# Recognizing a helical surface on an ArsR/SmtB transcription factor

Leucine and valine offer a partner little besides shape, while arginine and exposed backbone groups bring charge and hydrogen bonding. The site considered here, on an ArsR/SmtB family transcription factor from Streptomyces, combines both kinds of surface. A binder must cover the nonpolar side chains without stranding the polar groups away from water.

Target sequence: AHEAGEGSGRGPAGPDWADIAESFAALGHPVRLRLLREILGGRRTAAELAALDETGTTGQIYHHLRQLTGAGWLHTKGRGRYEVPGTRVVPLLVVLTAAKP

Starting minibinder, 92 residues: SKELKKQEKRAEKLIKKLKNPKKAKKRLKKLKKKYSGKEGEKFLLAAFRFMGVLSRRLDDPEMVEILLKNLVEYKDDKEVLKQLVKHAKILD

Folding the sequences together gives this model.
């Protein structure tokens, strides 16, 4: 039947657990959480983030930023600047408060 | 409403603890202007309650400034409003 629409999947019946898992996995590292806090506080470049103590080498910082961007917690604004998308800020803060024992 | 005024006073106390209370107070004024009326009251109440939750649960008063900054800077995004109102019960 042609009434199934454009997709062939299961439709909107439940969350995509793989996507959810990727989002949580990106948050599962203390350096990445610290980077998110710093970015929420003021839109930082990779260079500014690498100057923070205990964040690792510049290469490690770029790796963390790629992981967060790939999971949708960050997007680039050009010129090496990162920000949390506006629609993800409150969800991020909710997850942080819920995860804290 | 009485509940909104109560939570606003608590938010102002949290703001006094910040590194730059004047900047945060200015942002609070902008937020109140942005979200006026009956629908805005619902949003402001949720925002003020969430400020308290962030401060207590994360033990980091600067998270209040982070929330204020981001709420003021958002375009009129209905999804952000829905998320804040939906999670207002996290206060407990």
């Amino acid at each position: 039947a042609h009434e199934a629409g454009e997709g062939s999947g299961r439709g909107p019946a439940g969350p995509d657990w793989a996507d959810i898992a990727e989002s949580f996995a990106a948050l599962g590292h203390p350096v990445r959480l610290r980077l998110l806090r710093e970015i929420l506080g003021g839109r930082r470049t990779a260079a500014e983030l690498a100057a923070l103590d205990e964040t690792g080498t510049t290469g490690q910082i770029y790796h963390h930023l790629r992981q967060l961007t790939g999971a949708g917690w960050l997007h680039t604004k050009g010129r090496g600047r990162y920000e949390v998308p506006g629609t993800r800020v409150v969800p991020l803060l909710v997850v942080l408060t819920a995860a804290k024992p | 409403s009485k509940e909104l005024k109560k939570q606003e006073k608590r938010a102002e106390k949290l703001i006094k603890k910040l590194k730059n209370p004047k900047k945060a107070k200015k942002r609070l004024k902008k937020l109140k202007k942005k979200y006026s009326g009956k629908e805005g009251e619902k949003f402001l109440l949720a925002a003020f309650r969430f400020m308290g939750v962030l401060s207590r649960r994360l033990d980091d008063p600067e998270m209040v400034e982070i929330l204020l900054k981001n709420l003021v800077e958002y375009k009129d995004d209905k999804e952000v409003l829905k998320q804040l109102v939906k999670h207002a019960k996290i206060l407990d």

All structures and binding effects described here are computed, not measured. Each variant mutates the binder and is compared with the baseline, the best design so far.

## L54->F + D60->E + N70->E

Binder L54 in helix 3 touches target L93, loop residue D60 forms a salt bridge with target R37, and N70 in helix 4 meets target V89. If these mutations are made, binding is likely to be far poorer. No reliable pose emerges, and the baseline stays. Added bulk or misplaced charge could be responsible, but their effects cannot be separated.

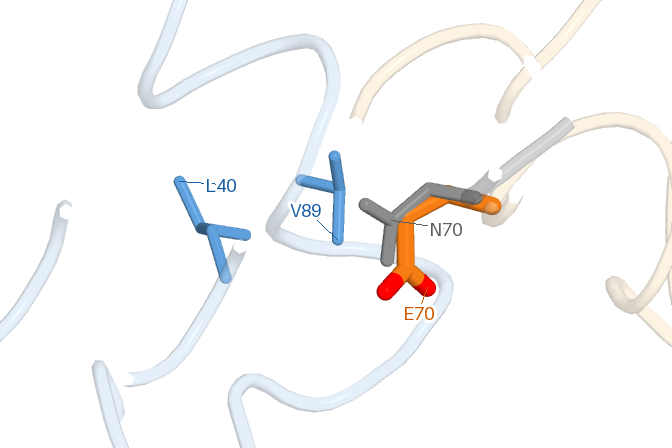
N70->E overlaid on the earlier pose near target L40 and V89, with the old side chain gray, the new one orange and target residues blue. Here and below, any dashes link polar atoms that lie close in one sampled model; some don't hold up in repeat predictions, and the text doesn't count them.

## L54->R

Arginine replaces the binder leucine that rests against target L93. The thing to know about L54->R is that it greatly weakens the predicted interaction. The binder cannot be placed with confidence, plausibly because a charged group suits this nonpolar contact poorly. The baseline keeps its leucine.

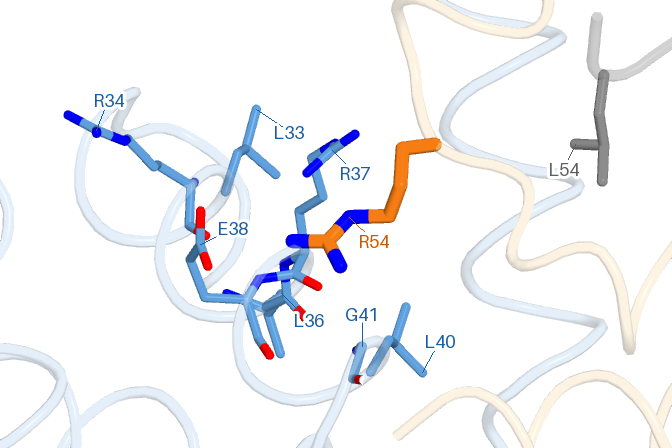
L54->R overlaid on the earlier pose, with target residues including L33, R37 and L40.

## L54->I + N70->H + H87->Q

Binder L54 and N70 touch target L93 and V89 respectively, while H87 in helix 5 meets target V94. Predicted binding after these mutations is better than that of the baseline, and all three are carried forward.

Binder I54 only grazes target L93 and T97, H70 spans target G86 and V89, and Q87 retains target V94. Elsewhere, binder E62 gains a salt bridge to target R37 and I66 reaches target G41, although Q83 leaves target P91. Broader contact along helix 4 may explain the gain, which belongs to the set as a whole.

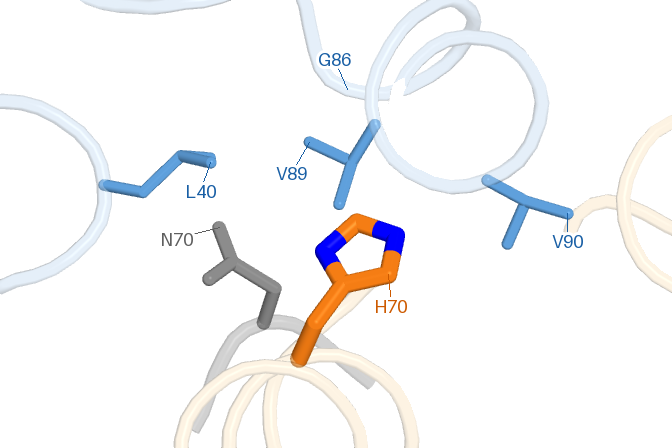
N70->H beside target L40, G86, V89 and V90.

## M63->I + I66->Y

In helix 4, binder M63 lies against target R37, and I66 against target L40 and G41. Set against the baseline, this pair is predicted to be much weaker and is dropped. The pose shifts: I63 meets target L93, Y66 keeps only target L40, and binder E62 loses its salt bridge. Binder Y74 also loses a hydrogen bond to the backbone of target T87. The new tyrosine may be too large for its place.

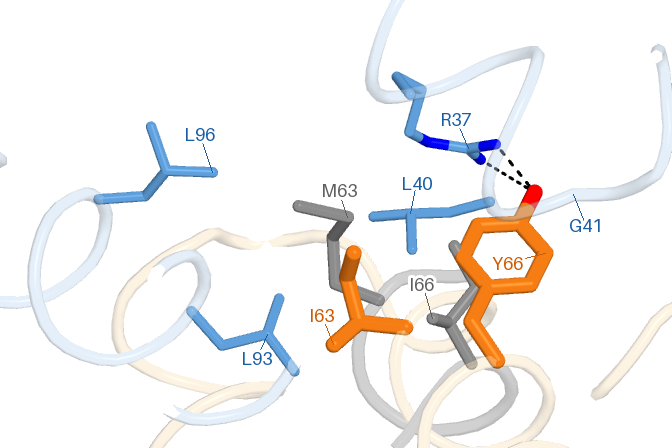
I66->Y and M63->I near target R37, L40, G41 and L93.

## F50->L + Y74->A

Binder F50 in helix 3 covers target L93 and V94. Y74 in helix 4 touches target G86 and hydrogen-bonds to the backbone of target T87. The variant behaves as a compromised binder in the predictions and is set aside. L50 keeps only target V94, and A74 makes no lasting contact. New contacts elsewhere, including binder E79 with target T87, apparently fail to repay these losses.

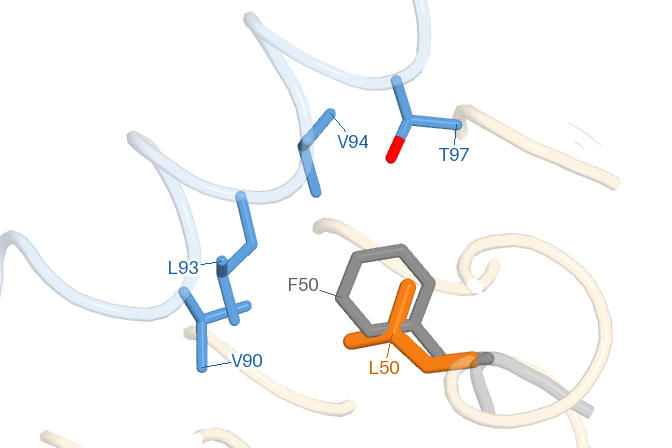
F50->L near target V90, L93, V94 and T97.

## F50->W + R57->W + L58->H

Along helix 3, binder F50 contacts target L93 and V94, R57 hydrogen-bonds to the backbone of target T97 and K100, and L58 touches target L96 and T97. With these mutations in place, the target is expected to be engaged far worse than by the baseline, which stands. No dependable pose is found. Crowding and removal of the arginine's hydrogen bonds are both plausible causes.

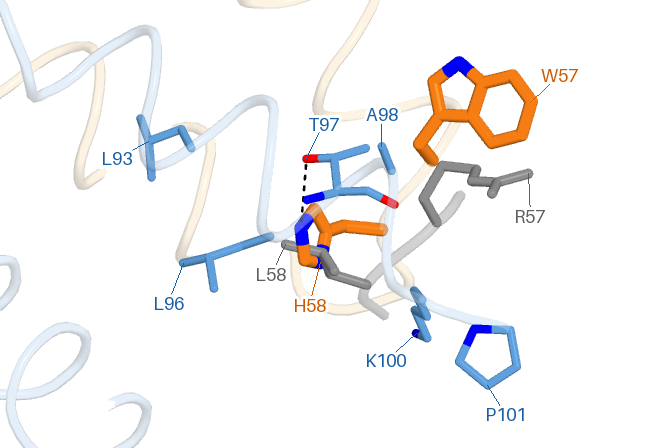
R57->W and L58->H near target L96, T97 and K100.

## F50->E + E62->D + M63->W

Binder F50 sits against target L93 and V94, while E62 and M63 both meet target R37, the former through a salt bridge. If these mutations are made, binding is likely to be poorer, so none is kept. E50 scarcely reaches target V94, D62 loses the salt bridge, and binder Y74 loses its backbone hydrogen bond. W63 spreads over target R37, L93 and L96, but this packing seems insufficient to compensate.

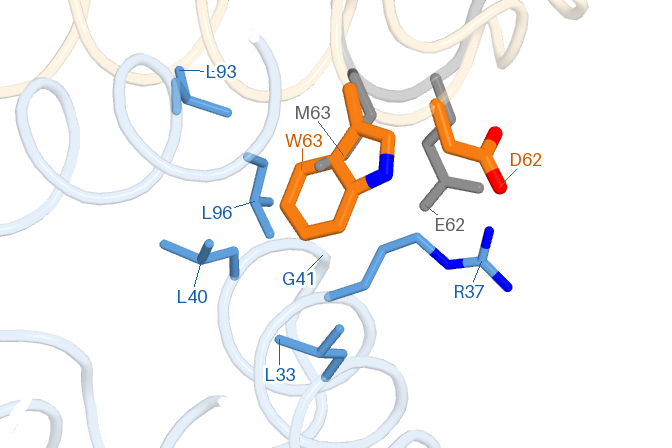
M63->W and E62->D near target R37, L93 and L96.

## L67->M

Binder L67 in helix 4 touches target L93. The thing to know about L67->M is that it weakens the modelled interaction, so leucine stays. Methionine touches the same residue, and the contacts do not explain the difference. Its more flexible chain may cost more to immobilize.

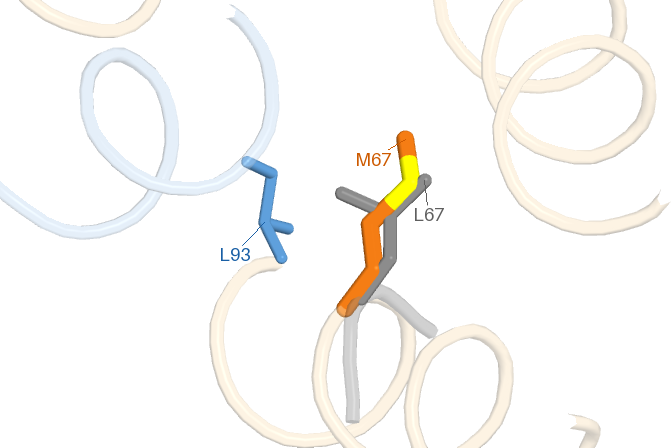
L67->M beside target L93.

## M63->L + L91->V

Binder M63 contacts target R37, and L91 in helix 5 contacts target A98. Computed binding after these mutations is better than that of the baseline, and both are adopted. L63 still meets target R37, while V91 has no persistent partner at this stage. The contacts leave the gain unexplained, though leucine may fill position 63 with less loss of freedom.

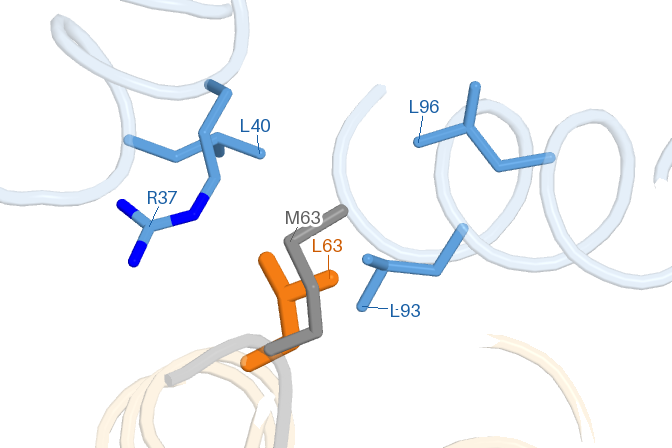
M63->L near target R37, L40, L93 and L96.

## I54->Y

In the new baseline, binder I54 rests on target L93. I54->Y is predicted to be much weaker by comparison, and isoleucine stays. No trustworthy pose results. Together with the earlier arginine and phenylalanine variants, this suggests a space suited to a compact aliphatic group.

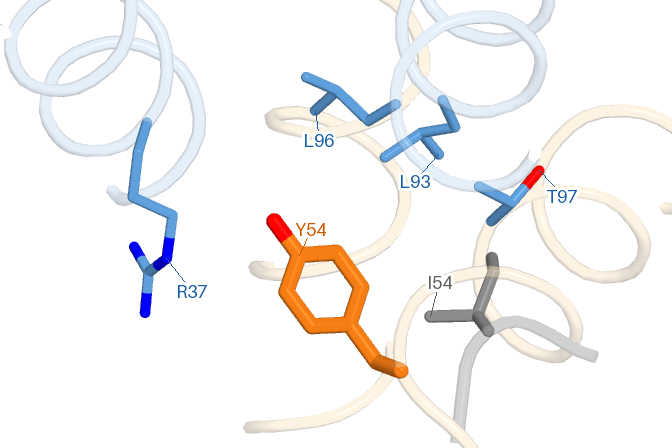
I54->Y overlaid on the earlier pose near target R37, L93, L96 and T97.

## F50->Y

This mutation adds a hydroxyl to the binder ring that covers target L93 and V94. The variant is modelled as a severely compromised binder and is discarded. The pose moves, Y50 holds no stable contact, and binder R57 loses its packing against target T97. The hydroxyl probably lacks either room or a hydrogen-bonding partner there.

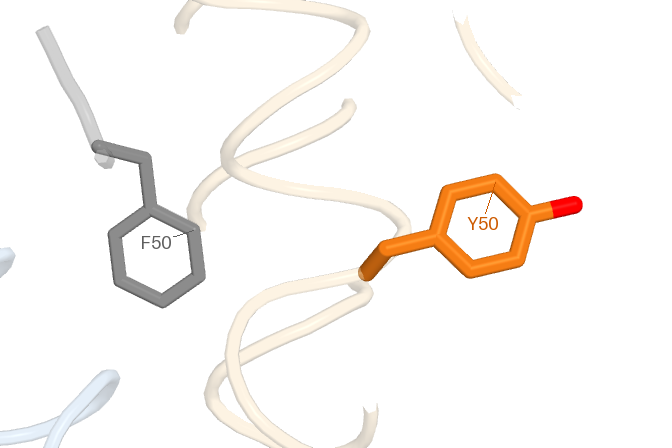
F50->Y with the old binder overlaid on the new pose and no target residue near enough to draw.

## L63->V + I66->S + L67->V

Three side chains in helix 4 shrink: L63 beside target R37, I66 beside target L40 and G41, and L67 beside target L93. With these mutations in place, predicted engagement is far worse, and the baseline holds. The binder's placement becomes uncertain, perhaps because too much of the helix's nonpolar face has been removed.

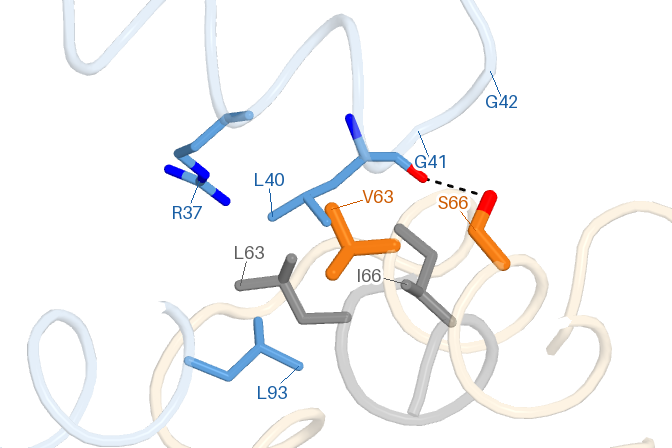
I66->S and L63->V near target R37, L40, G41 and L93.

## I66->L

Binder I66, against target L40 and G41, is exchanged for its isomer. If I66->L is made, binding is likely to be poorer, so isoleucine is retained. Leucine has the same partners, which leaves the cause unclear. The position of the branch may matter for close fit.

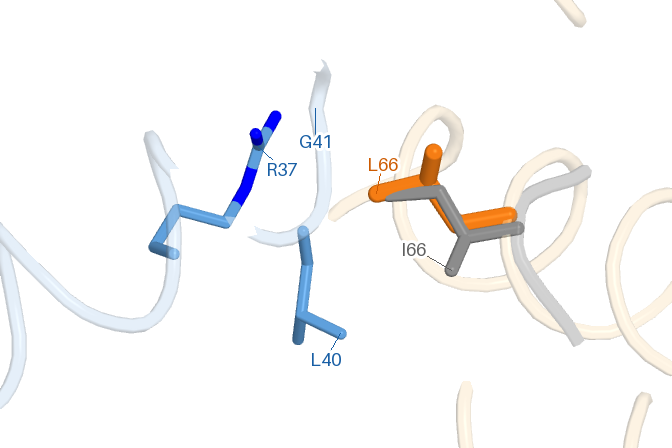
I66->L beside target R37, L40 and G41.

## F50->I

A branched aliphatic group replaces the binder ring lying on target L93 and V94. The thing to know about F50->I is that it strengthens the predicted interaction, and it joins the baseline. I50 contacts target V90 instead. In helix 5, binder V80 gains target G86 and T87, and Q83 gains target T87. The smaller side chain may let that helix settle closer.

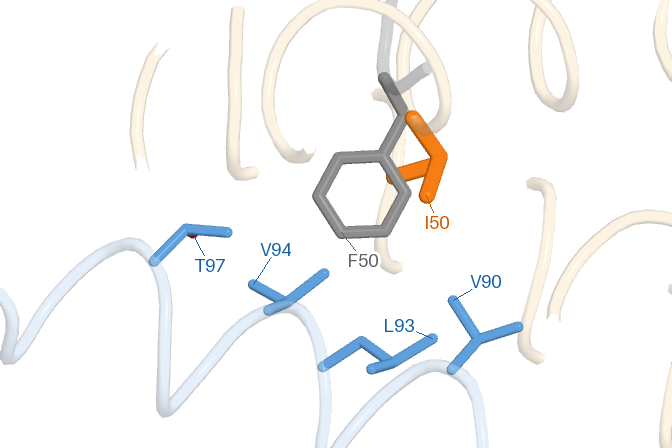
F50->I near target V90, L93, V94 and T97.

## R57->F + Q83->K

Binder R57 hydrogen-bonds to the backbone of target T97 and K100, and Q83 touches target T87. Expected binding after these mutations is far worse than that of the baseline, and neither is kept. F57 touches target T97 but cannot donate hydrogen bonds. K83 bonds to the backbone of target T87 and meets target P91, while binder I50 and V80 lose their contacts. Removal of the arginine is a likely cause, though no variant isolates it.

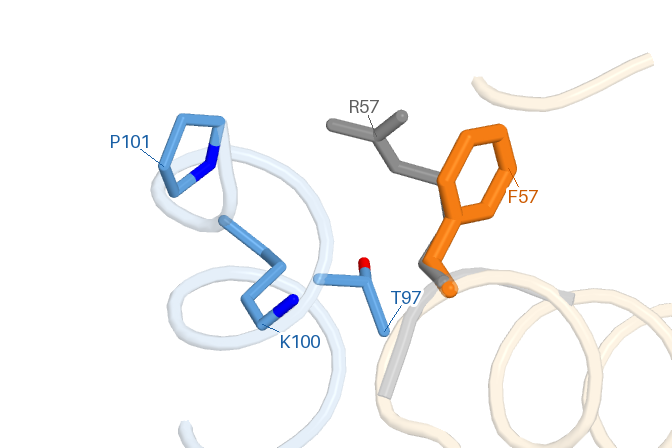
R57->F beside target T97, K100 and P101.

## I50->W

Tryptophan replaces binder I50, which touches target V90. Against the baseline, predicted binding is much weaker, and isoleucine remains. W50 meets target V94 and T97, while binder V80, Q83 and Q87 lose contacts. The large ring plausibly holds helix 5 away from the target.

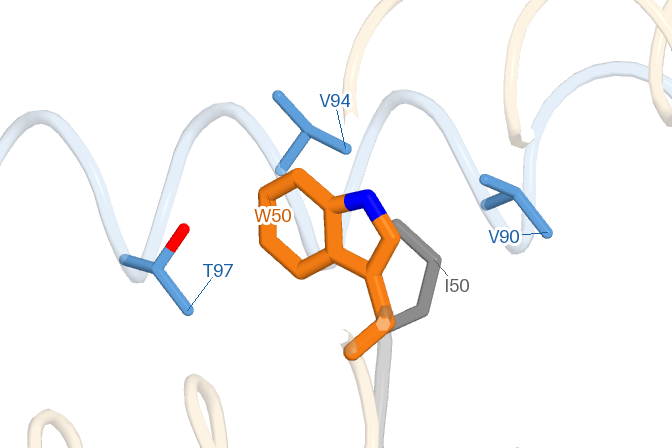
I50->W near target V90, V94 and T97.

## The resulting design

The best design carries F50->I + L54->I + M63->L + N70->H + H87->Q + L91->V. It is predicted to bind far better than the start, with a confidently modelled interface.

Final sequence: SKELKKQEKRAEKLIKKLKNPKKAKKRLKKLKKKYSGKEGEKFLLAAFRIMGVISRRLDDPELVEILLKHLVEYKDDKEVLKQLVKQAKIVD

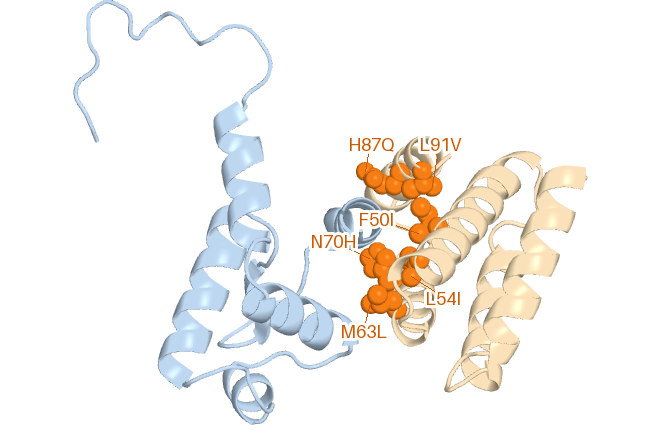
The final complex, with the target pale blue, the binder pale orange and side chains that differ from the start as orange spheres.

## What this target wants

The predictions favor medium-sized aliphatic side chains over the target helix running from V90 to T97, supplied by binder I50, V53, I54, L58, L63 and L67. Binder I66 covers target L40 and G41, where it is preferred even to leucine.

Around this core, the favored design places binder R57 at the backbone of target T97 and K100, and acidic D60 and E62 at target R37. Binder H70 hydrogen-bonds to the backbone of target G86, with Y74 alongside, while binder V80, Q83, L84, Q87 and V91 line the target from G86 to V94. Support for the polar positions comes from modelled contacts and combined mutations only.

The predictions disfavor tyrosine or tryptophan at binder position 50, arginine or tyrosine at 54, and methionine at 67. They also disfavor combinations that remove binder R57 or pare back the nonpolar face of helix 4.